The target is the putative ribosomal protein YlxQ from Clostridia.

Target sequence: MNDVYNLLGLAYRAGKVAWGYQAVMAALKRRKVFLLLMAGDSSPRLKRKLLTTCREYAIEGIVYGDKVTMGAALGKPPCAVVGVTDANLARLIRQHVREVGA

Starting nanobody, numbered sequentially along the chain: QVQLQESGGGLVQPGGSLRLSCAASGFTFSDSLMSWVRQAPGEGREWVSDIFPDPSTKFYADSVKGRFTIARDNVKNTLYLLMDSLKSDDTAVYYCARWRLEILRNAIIFTIHWGQGTQVTVSS

Backbone model:
Amino acid sequence: MNDVYNLLGLAYRAGKVAWGYQAVMAALKRRKVFLLLMAGDSSPRLKRKLLTTCREYAIEGIVYGDKVTMGAALGKPPCAVVGVTDANLARLIRQHVREVGA
Amino acid sequence: QVQLQESGGGLVQPGGSLRLSCAASGFTFSDSLMSWVRQAPGEGREWVSDIFPDPSTKFYADSVKGRFTIARDNVKNTLYLLMDSLKSDDTAVYYCARWRLEILRNAIIFTIHWGQGTQVTVSS
Repeated sequence: MNDVYNLLGLAYRAGKVAWGYQAVMAALKRRKVFLLLMAGDSSPRLKRKLLTTCREYAIEGIVYGDKVTMGAALGKPPCAVVGVTDANLARLIRQHVREVGA
Repeated sequence: QVQLQESGGGLVQPGGSLRLSCAASGFTFSDSLMSWVRQAPGEGREWVSDIFPDPSTKFYADSVKGRFTIARDNVKNTLYLLMDSLKSDDTAVYYCARWRLEILRNAIIFTIHWGQGTQVTVSS
């Protein structure tokens, strides 16, 4: 049951994921991000910052999974937040999160 | 079913004013965080203003502060944007947006419901 992280890994290899603070912020400023995905083990303060950022850039957000698993899906160390920069992949990731969370 | 219908757009000269409205149905309007978001031709969507369920809690993008006023009527389920001192850079489609926080067993999803938009054109 890795459909969400399998999709994220595919999106990353296709060049459709910004990861790391600087890359995510650059993609946000260029209006390239369609979904912010945050690890579930992030602090409440960081989750609140996600909501503010989503409002500021008028994009959807998801809190799901954990930092270790998200990093592993990208072949990276644990990471708290990534930005999905393709509208279709963002929609598919959201759909799969909704299916798993139900 | 969520419905958001914007109106009040049009053609206006620089320095002019417009009042946008957004009629809302299909959700509890008085409990919802509402926004205006605009999209200029060939550009991404740009946040303009937020208003919280408490109508005195409002926020504005720097580009519109002092010129635009967001307001809501929780009895009529209507969101407003009063636009004064309009500039050519304000030309855009203006969207009403409703935010929803969805809490699932192992996820939180923060989603947007969009209206169809109303065109505002500022041209001399």

All structures and binding outcomes here are predicted, not measured.

Annotation for R105->K: predicted to be roughly affinity-neutral. In the binder's CDR3, R105 makes a backbone-to-backbone hydrogen bond with target G101, and K105 does the same. The bond needs neither side chain, which probably explains the tolerance. The starting design remains the incumbent.

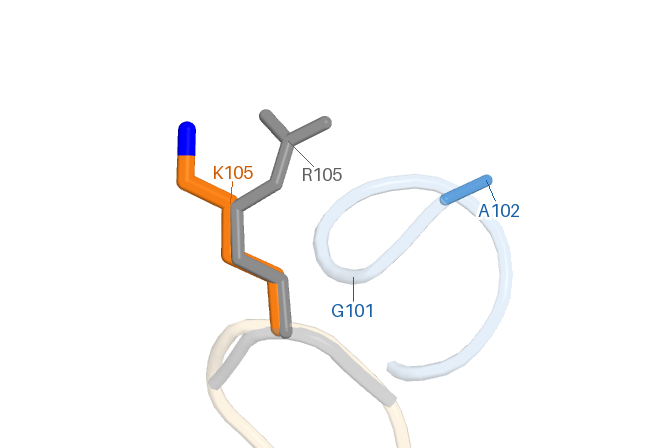
R105->K beside target G101 and A102, with the old side chain gray, the new one orange and target residues blue. Each close-up shows one of several predicted models, with close polar atoms joined by dashes; the text goes by what most predictions agree on, which may be fewer bonds.

With L33->F and F110->R, interaction with the target is expected to be strongly disfavoured. In the incumbent, L33 of CDR1 rests on target R55, and F110 of CDR3 lies against target L51, C54, R55 and G61. The candidate cannot be placed reliably on the target. Burying a charge in a largely nonpolar patch is a plausible cause, but neither edit is tested alone. Both are dropped.

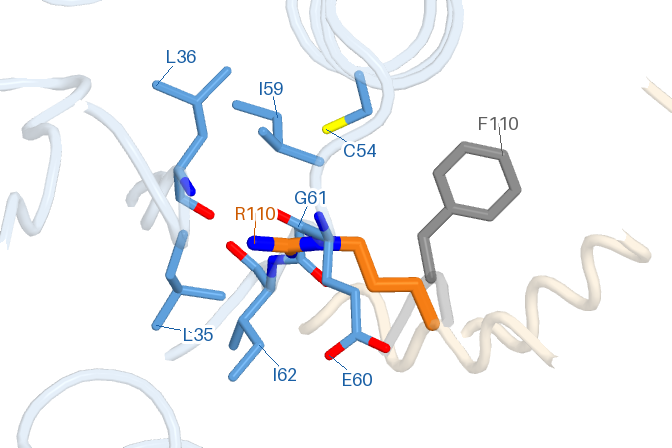
F110->R laid onto the earlier design's pose, near target C54, I59, E60, G61 and I62.

The modelled interaction of the F52->L, L104->W candidate loses much strength against the incumbent. Binder position 52, in CDR2, only grazes target R55 with either residue. W104 keeps the leucine's contacts with target R98 and G101 and adds target A102. These contacts do not explain the loss, and the incumbent stays.

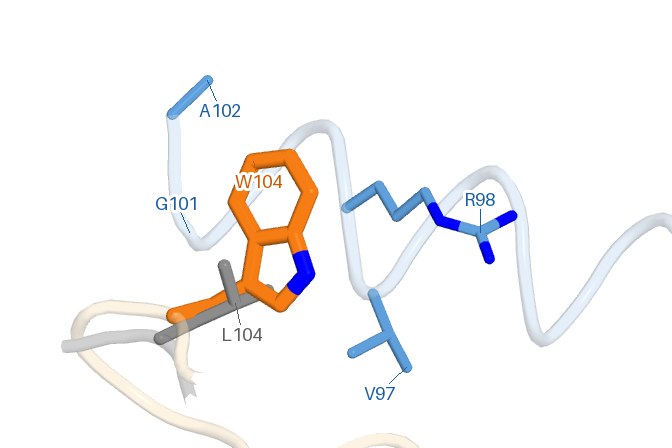
L104->W with target V97, R98, G101 and A102.

F110->I — predicted call: better. I110 keeps the backbone hydrogen bond to target G61 and the packing on target L51 and G61, while trading target C54 and R55 for L50. A smaller, branched hydrocarbon may fit against these two helix leucines more comfortably than a flat ring. This candidate becomes the incumbent.

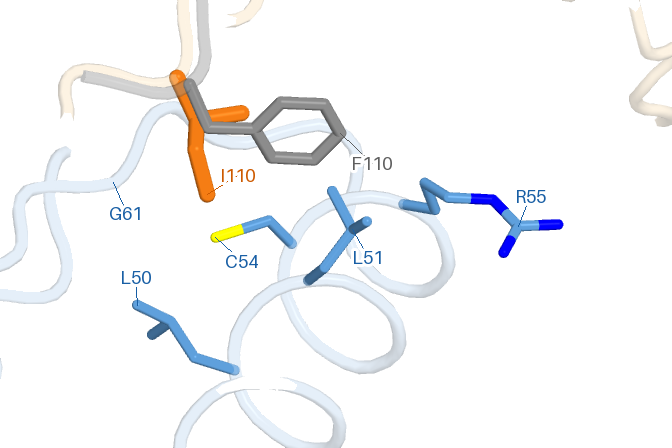
F110->I among target L50, L51, C54, R55 and G61.

Entry for L104->Y with I108->D. Predicted outcome: loss of affinity. Y104 reaches target R98 as well as G101, where the leucine now packs only on the latter. D108 retains the backbone bond and contact with target V63, but sets a carboxylate against a nonpolar side chain. The cost of stripping water from that charge may contribute, though the edits are not separated. Neither is kept.

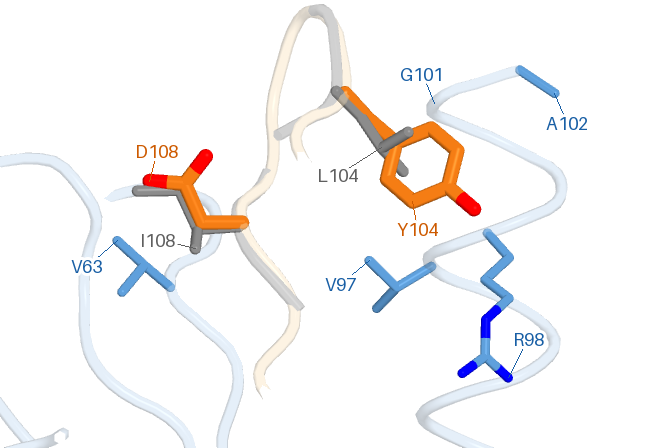
I108->D and L104->Y with target V63, R98 and G101.

Annotation for N106->G with A107->G: predicted to reduce affinity. Both original residues only brush the target, around V63 and Y64. The glycines touch less still, and binder I109 loses its packing on target I62. Consecutive glycines may loosen the loop just before the stretch that pairs with the target strand. The incumbent stands.

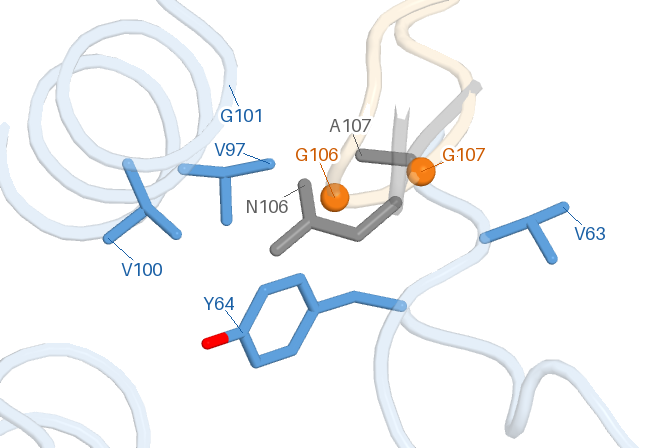
N106->G and A107->G near target V63, Y64, V97, V100 and G101.

With R100->L and I108->F, interaction with the target is expected to be favoured. Binder position 100 makes no lasting target contact before or after, and F108 keeps the isoleucine's backbone bond and packing with target V63. The gains appear elsewhere: binder L101 meets target L51, and binder T111 hydrogen-bonds to target R98. The loop may settle differently through either edit or both, and both pass into the new incumbent.

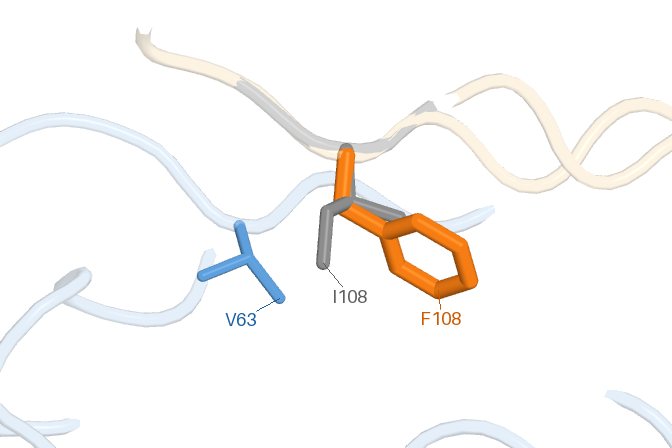
I108->F beside target V63.

The modelled interaction of the L101->Q, R105->P candidate gains strength over the incumbent. Q101 still lies against target L51. R105 by now only skims target G101, whereas P105 rests on target A102. Binder N106 gains packing and a backbone hydrogen bond with target G101, and binder L33 reaches target L51. Proline restricts the backbone and may hold the loop against the target's C-terminus, although Q101 could share the credit. Both edits carry forward.

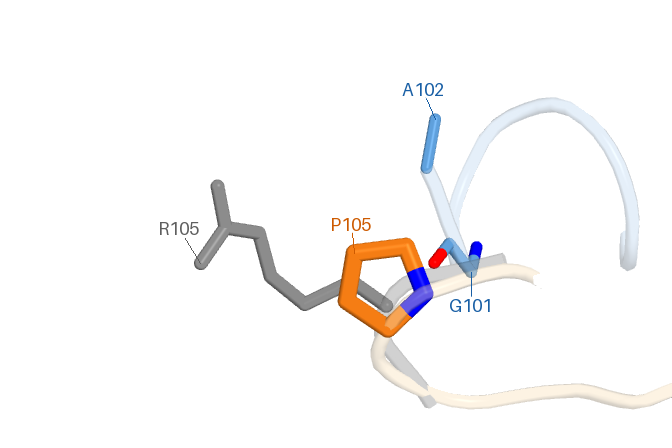
R105->P beside target G101 and A102.

D50->R — predicted call: far worse. In CDR2, D50 forms a salt bridge with target R55. R50 touches that residue and hydrogen-bonds to its backbone, but brings two positive charges together. Binder L33 and F52 also lose their packing on target R55. Replacing attraction with repulsion probably outweighs the new bond, and D50 stays.

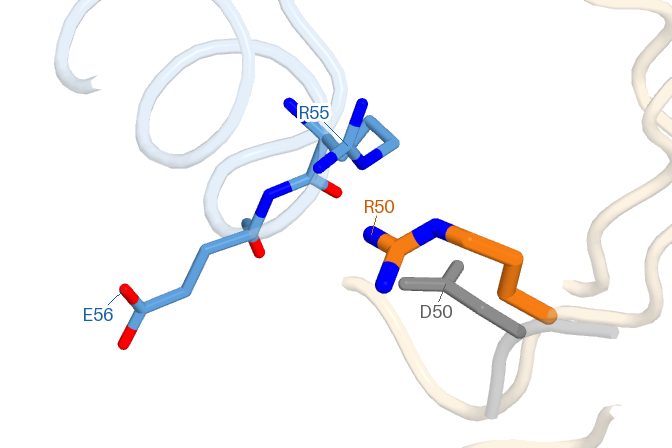
D50->R with target R55 and E56.

Entry for F52->M. Predicted outcome: loss of affinity. The incumbent's F52 lies against target R55, which M52 hardly reaches. Binder L33 and Q101 come away from target L51, while binder F108 trades target K47 for L51. An aromatic face likely supports the arginine better than a flexible chain does, so the loss is chemically reasonable. F52 is retained.

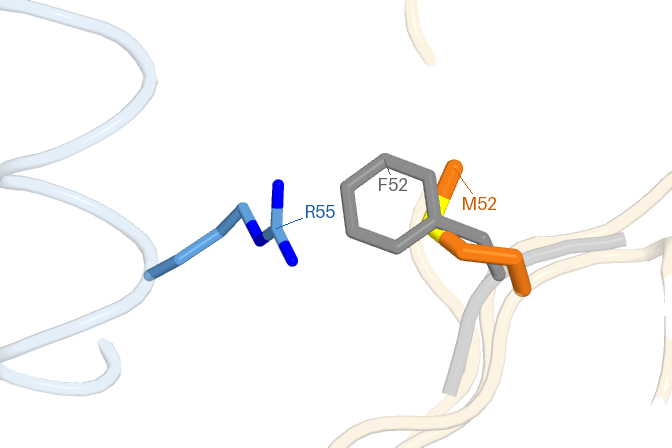
F52->M beside target R55.

Annotation for L104->V with I110->W: predicted to reduce affinity sharply. L104 packs against target R98 and G101, while the shorter V104 only grazes target V97 and G101. W110 keeps the backbone bond to target G61 but loses target L50, and binder L33 and Q101 leave target L51. Too little reach at 104 and too much bulk at 110 are both plausible causes. The incumbent is unchanged.

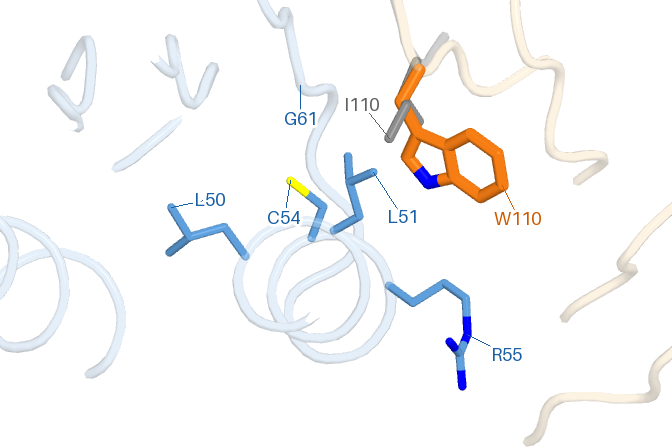
I110->W among target L50, L51, C54, R55 and G61.

With F108->I and I110->F, interaction with the target is expected to be strongly disfavoured. The swap restores both starting residues. The incumbent's F108 spans target K47, L50 and V63, whereas I108 reaches only the last, and F110 also gives up target L50. Both backbone bonds survive, which suggests that the placement of ring and branched chain matters even when overall hydrophobicity is unchanged. The swap is discarded.

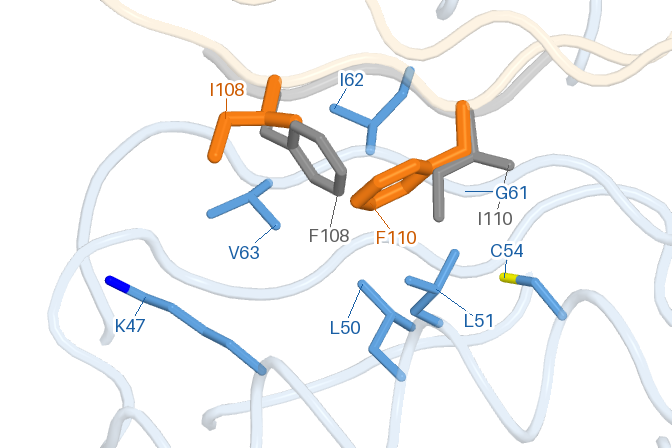
I110->F and F108->I with target K47, L50, L51, G61 and V63.

The modelled interaction of the D50->K, I110->V candidate is much weaker than the incumbent's. K50 replaces the salt bridge to target R55 with a nearby like charge, and binder F52 slips off that arginine. V110 holds target G61 but, one carbon shorter, no longer packs against target L50 or L51. The charge reversal echoes D50->R, though the lost packing may also count. Neither edit is kept.

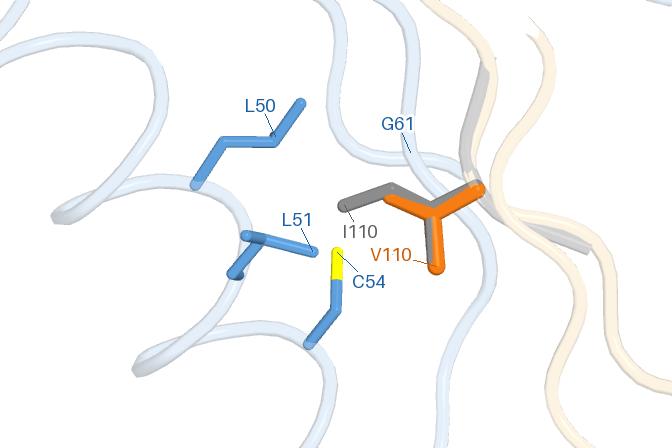
I110->V near target L50, L51, C54 and G61.

E102->F with I112->M — predicted call: far worse. In the incumbent, E102 forms a salt bridge with target R98, while I112 covers target A58, I59 and E60 and makes a backbone hydrogen bond to the last. No dependable bound arrangement emerges for the candidate. Phenylalanine cannot supply the charge pair and methionine may fit less snugly, but their shares are unknown. The incumbent stays.

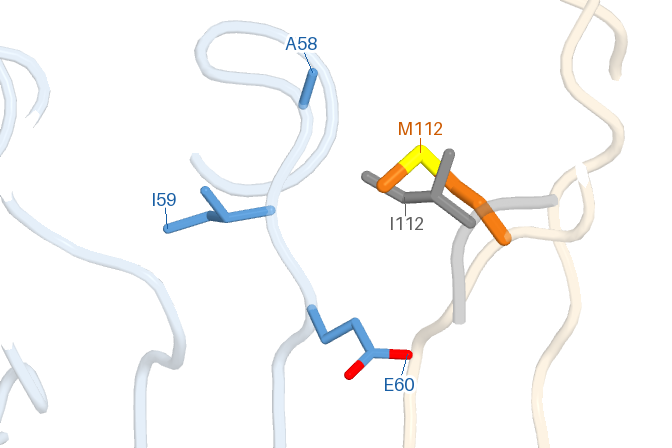
I112->M with target A58, I59 and E60.

Entry for L104->Y with N106->P. Predicted outcome: a large loss of affinity. Y104 preserves contact with target R98 and G101. P106 loses both the packing and the backbone bond with target G101, and binder L33, F52 and Q101 shed contacts too. Proline lacks an amide hydrogen and may bend the loop unsuitably here. Tyrosine is not cleared, since the earlier candidate carrying it also fares worse. Both edits are dropped.

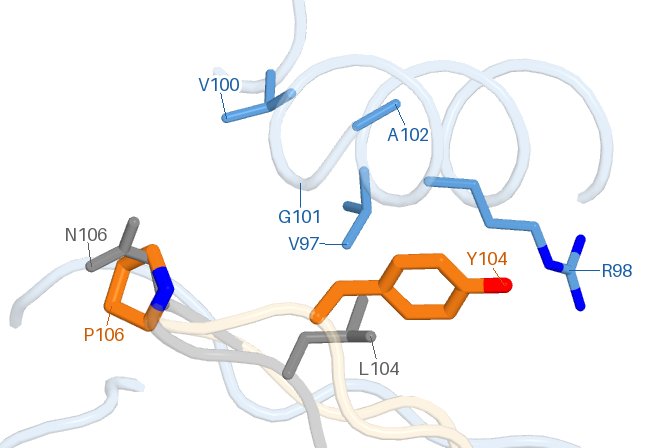
L104->Y and N106->P near target V97, R98, V100, G101 and A102.

Annotation for F108->S: predicted to be strongly affinity-reducing. S108 keeps the backbone bond to target V63 but loses the ring's packing on target K47, L50 and V63, and binder L33 leaves target L51. This single edit suggests that backbone pairing at 108 needs nonpolar cover alongside it. F108 is retained.

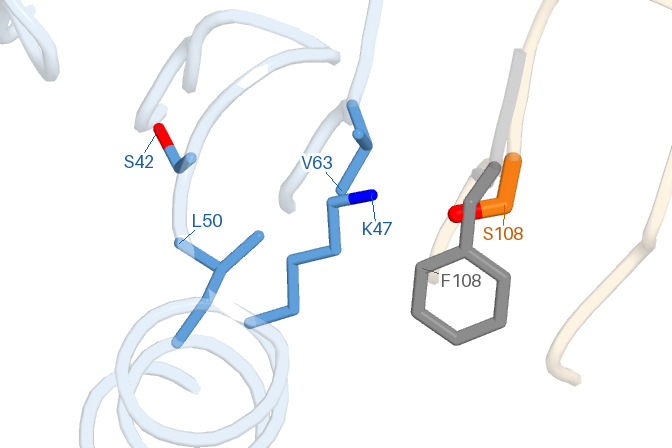
F108->S with target S42, K47, L50 and V63.

The best design carries R100->L, L101->Q, R105->P, I108->F and F110->I, all in CDR3. It is predicted to bind far better than the start, with a confidently modelled interface.

Final sequence: QVQLQESGGGLVQPGGSLRLSCAASGFTFSDSLMSWVRQAPGEGREWVSDIFPDPSTKFYADSVKGRFTIARDNVKNTLYLLMDSLKSDDTAVYYCARWLQEILPNAFIITIHWGQGTQVTVSS

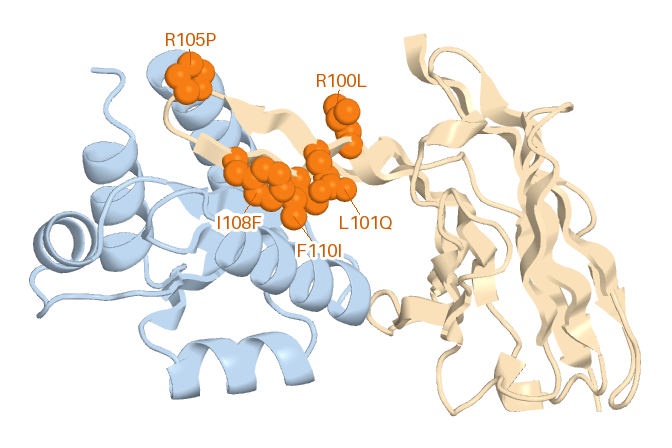
The final complex, with the target pale blue, the binder pale orange and side chains that differ from the start as orange spheres.

The predictions favour a CDR3 whose backbone at 108, 110 and 112 hydrogen-bonds to target V63, G61 and E60, with well-sized nonpolar side chains along that stretch. An aromatic ring suits 108, over target K47, L50 and V63, and isoleucine suits 110, against target L50 and L51. Binder I109, never edited, bridges target I62 and the helix bearing V97 and R98, while binder I112 covers target A58 to E60.

They also favour acids facing the target's arginines: binder D50 at target R55, supported by an aromatic F52, and, less certainly, binder E102 at target R98. Near the target's C-terminus the preferred binder run is L104, P105 and N106. P105, like L100 and Q101, is supported only as part of a pair.

The predictions argue against a positive charge at binder 50, methionine at 52 and a small polar residue at 108. From paired edits, they also caution against charged, bulkier or shorter residues at 110, replacing L104, and putting glycines at 106 and 107 or proline at 106.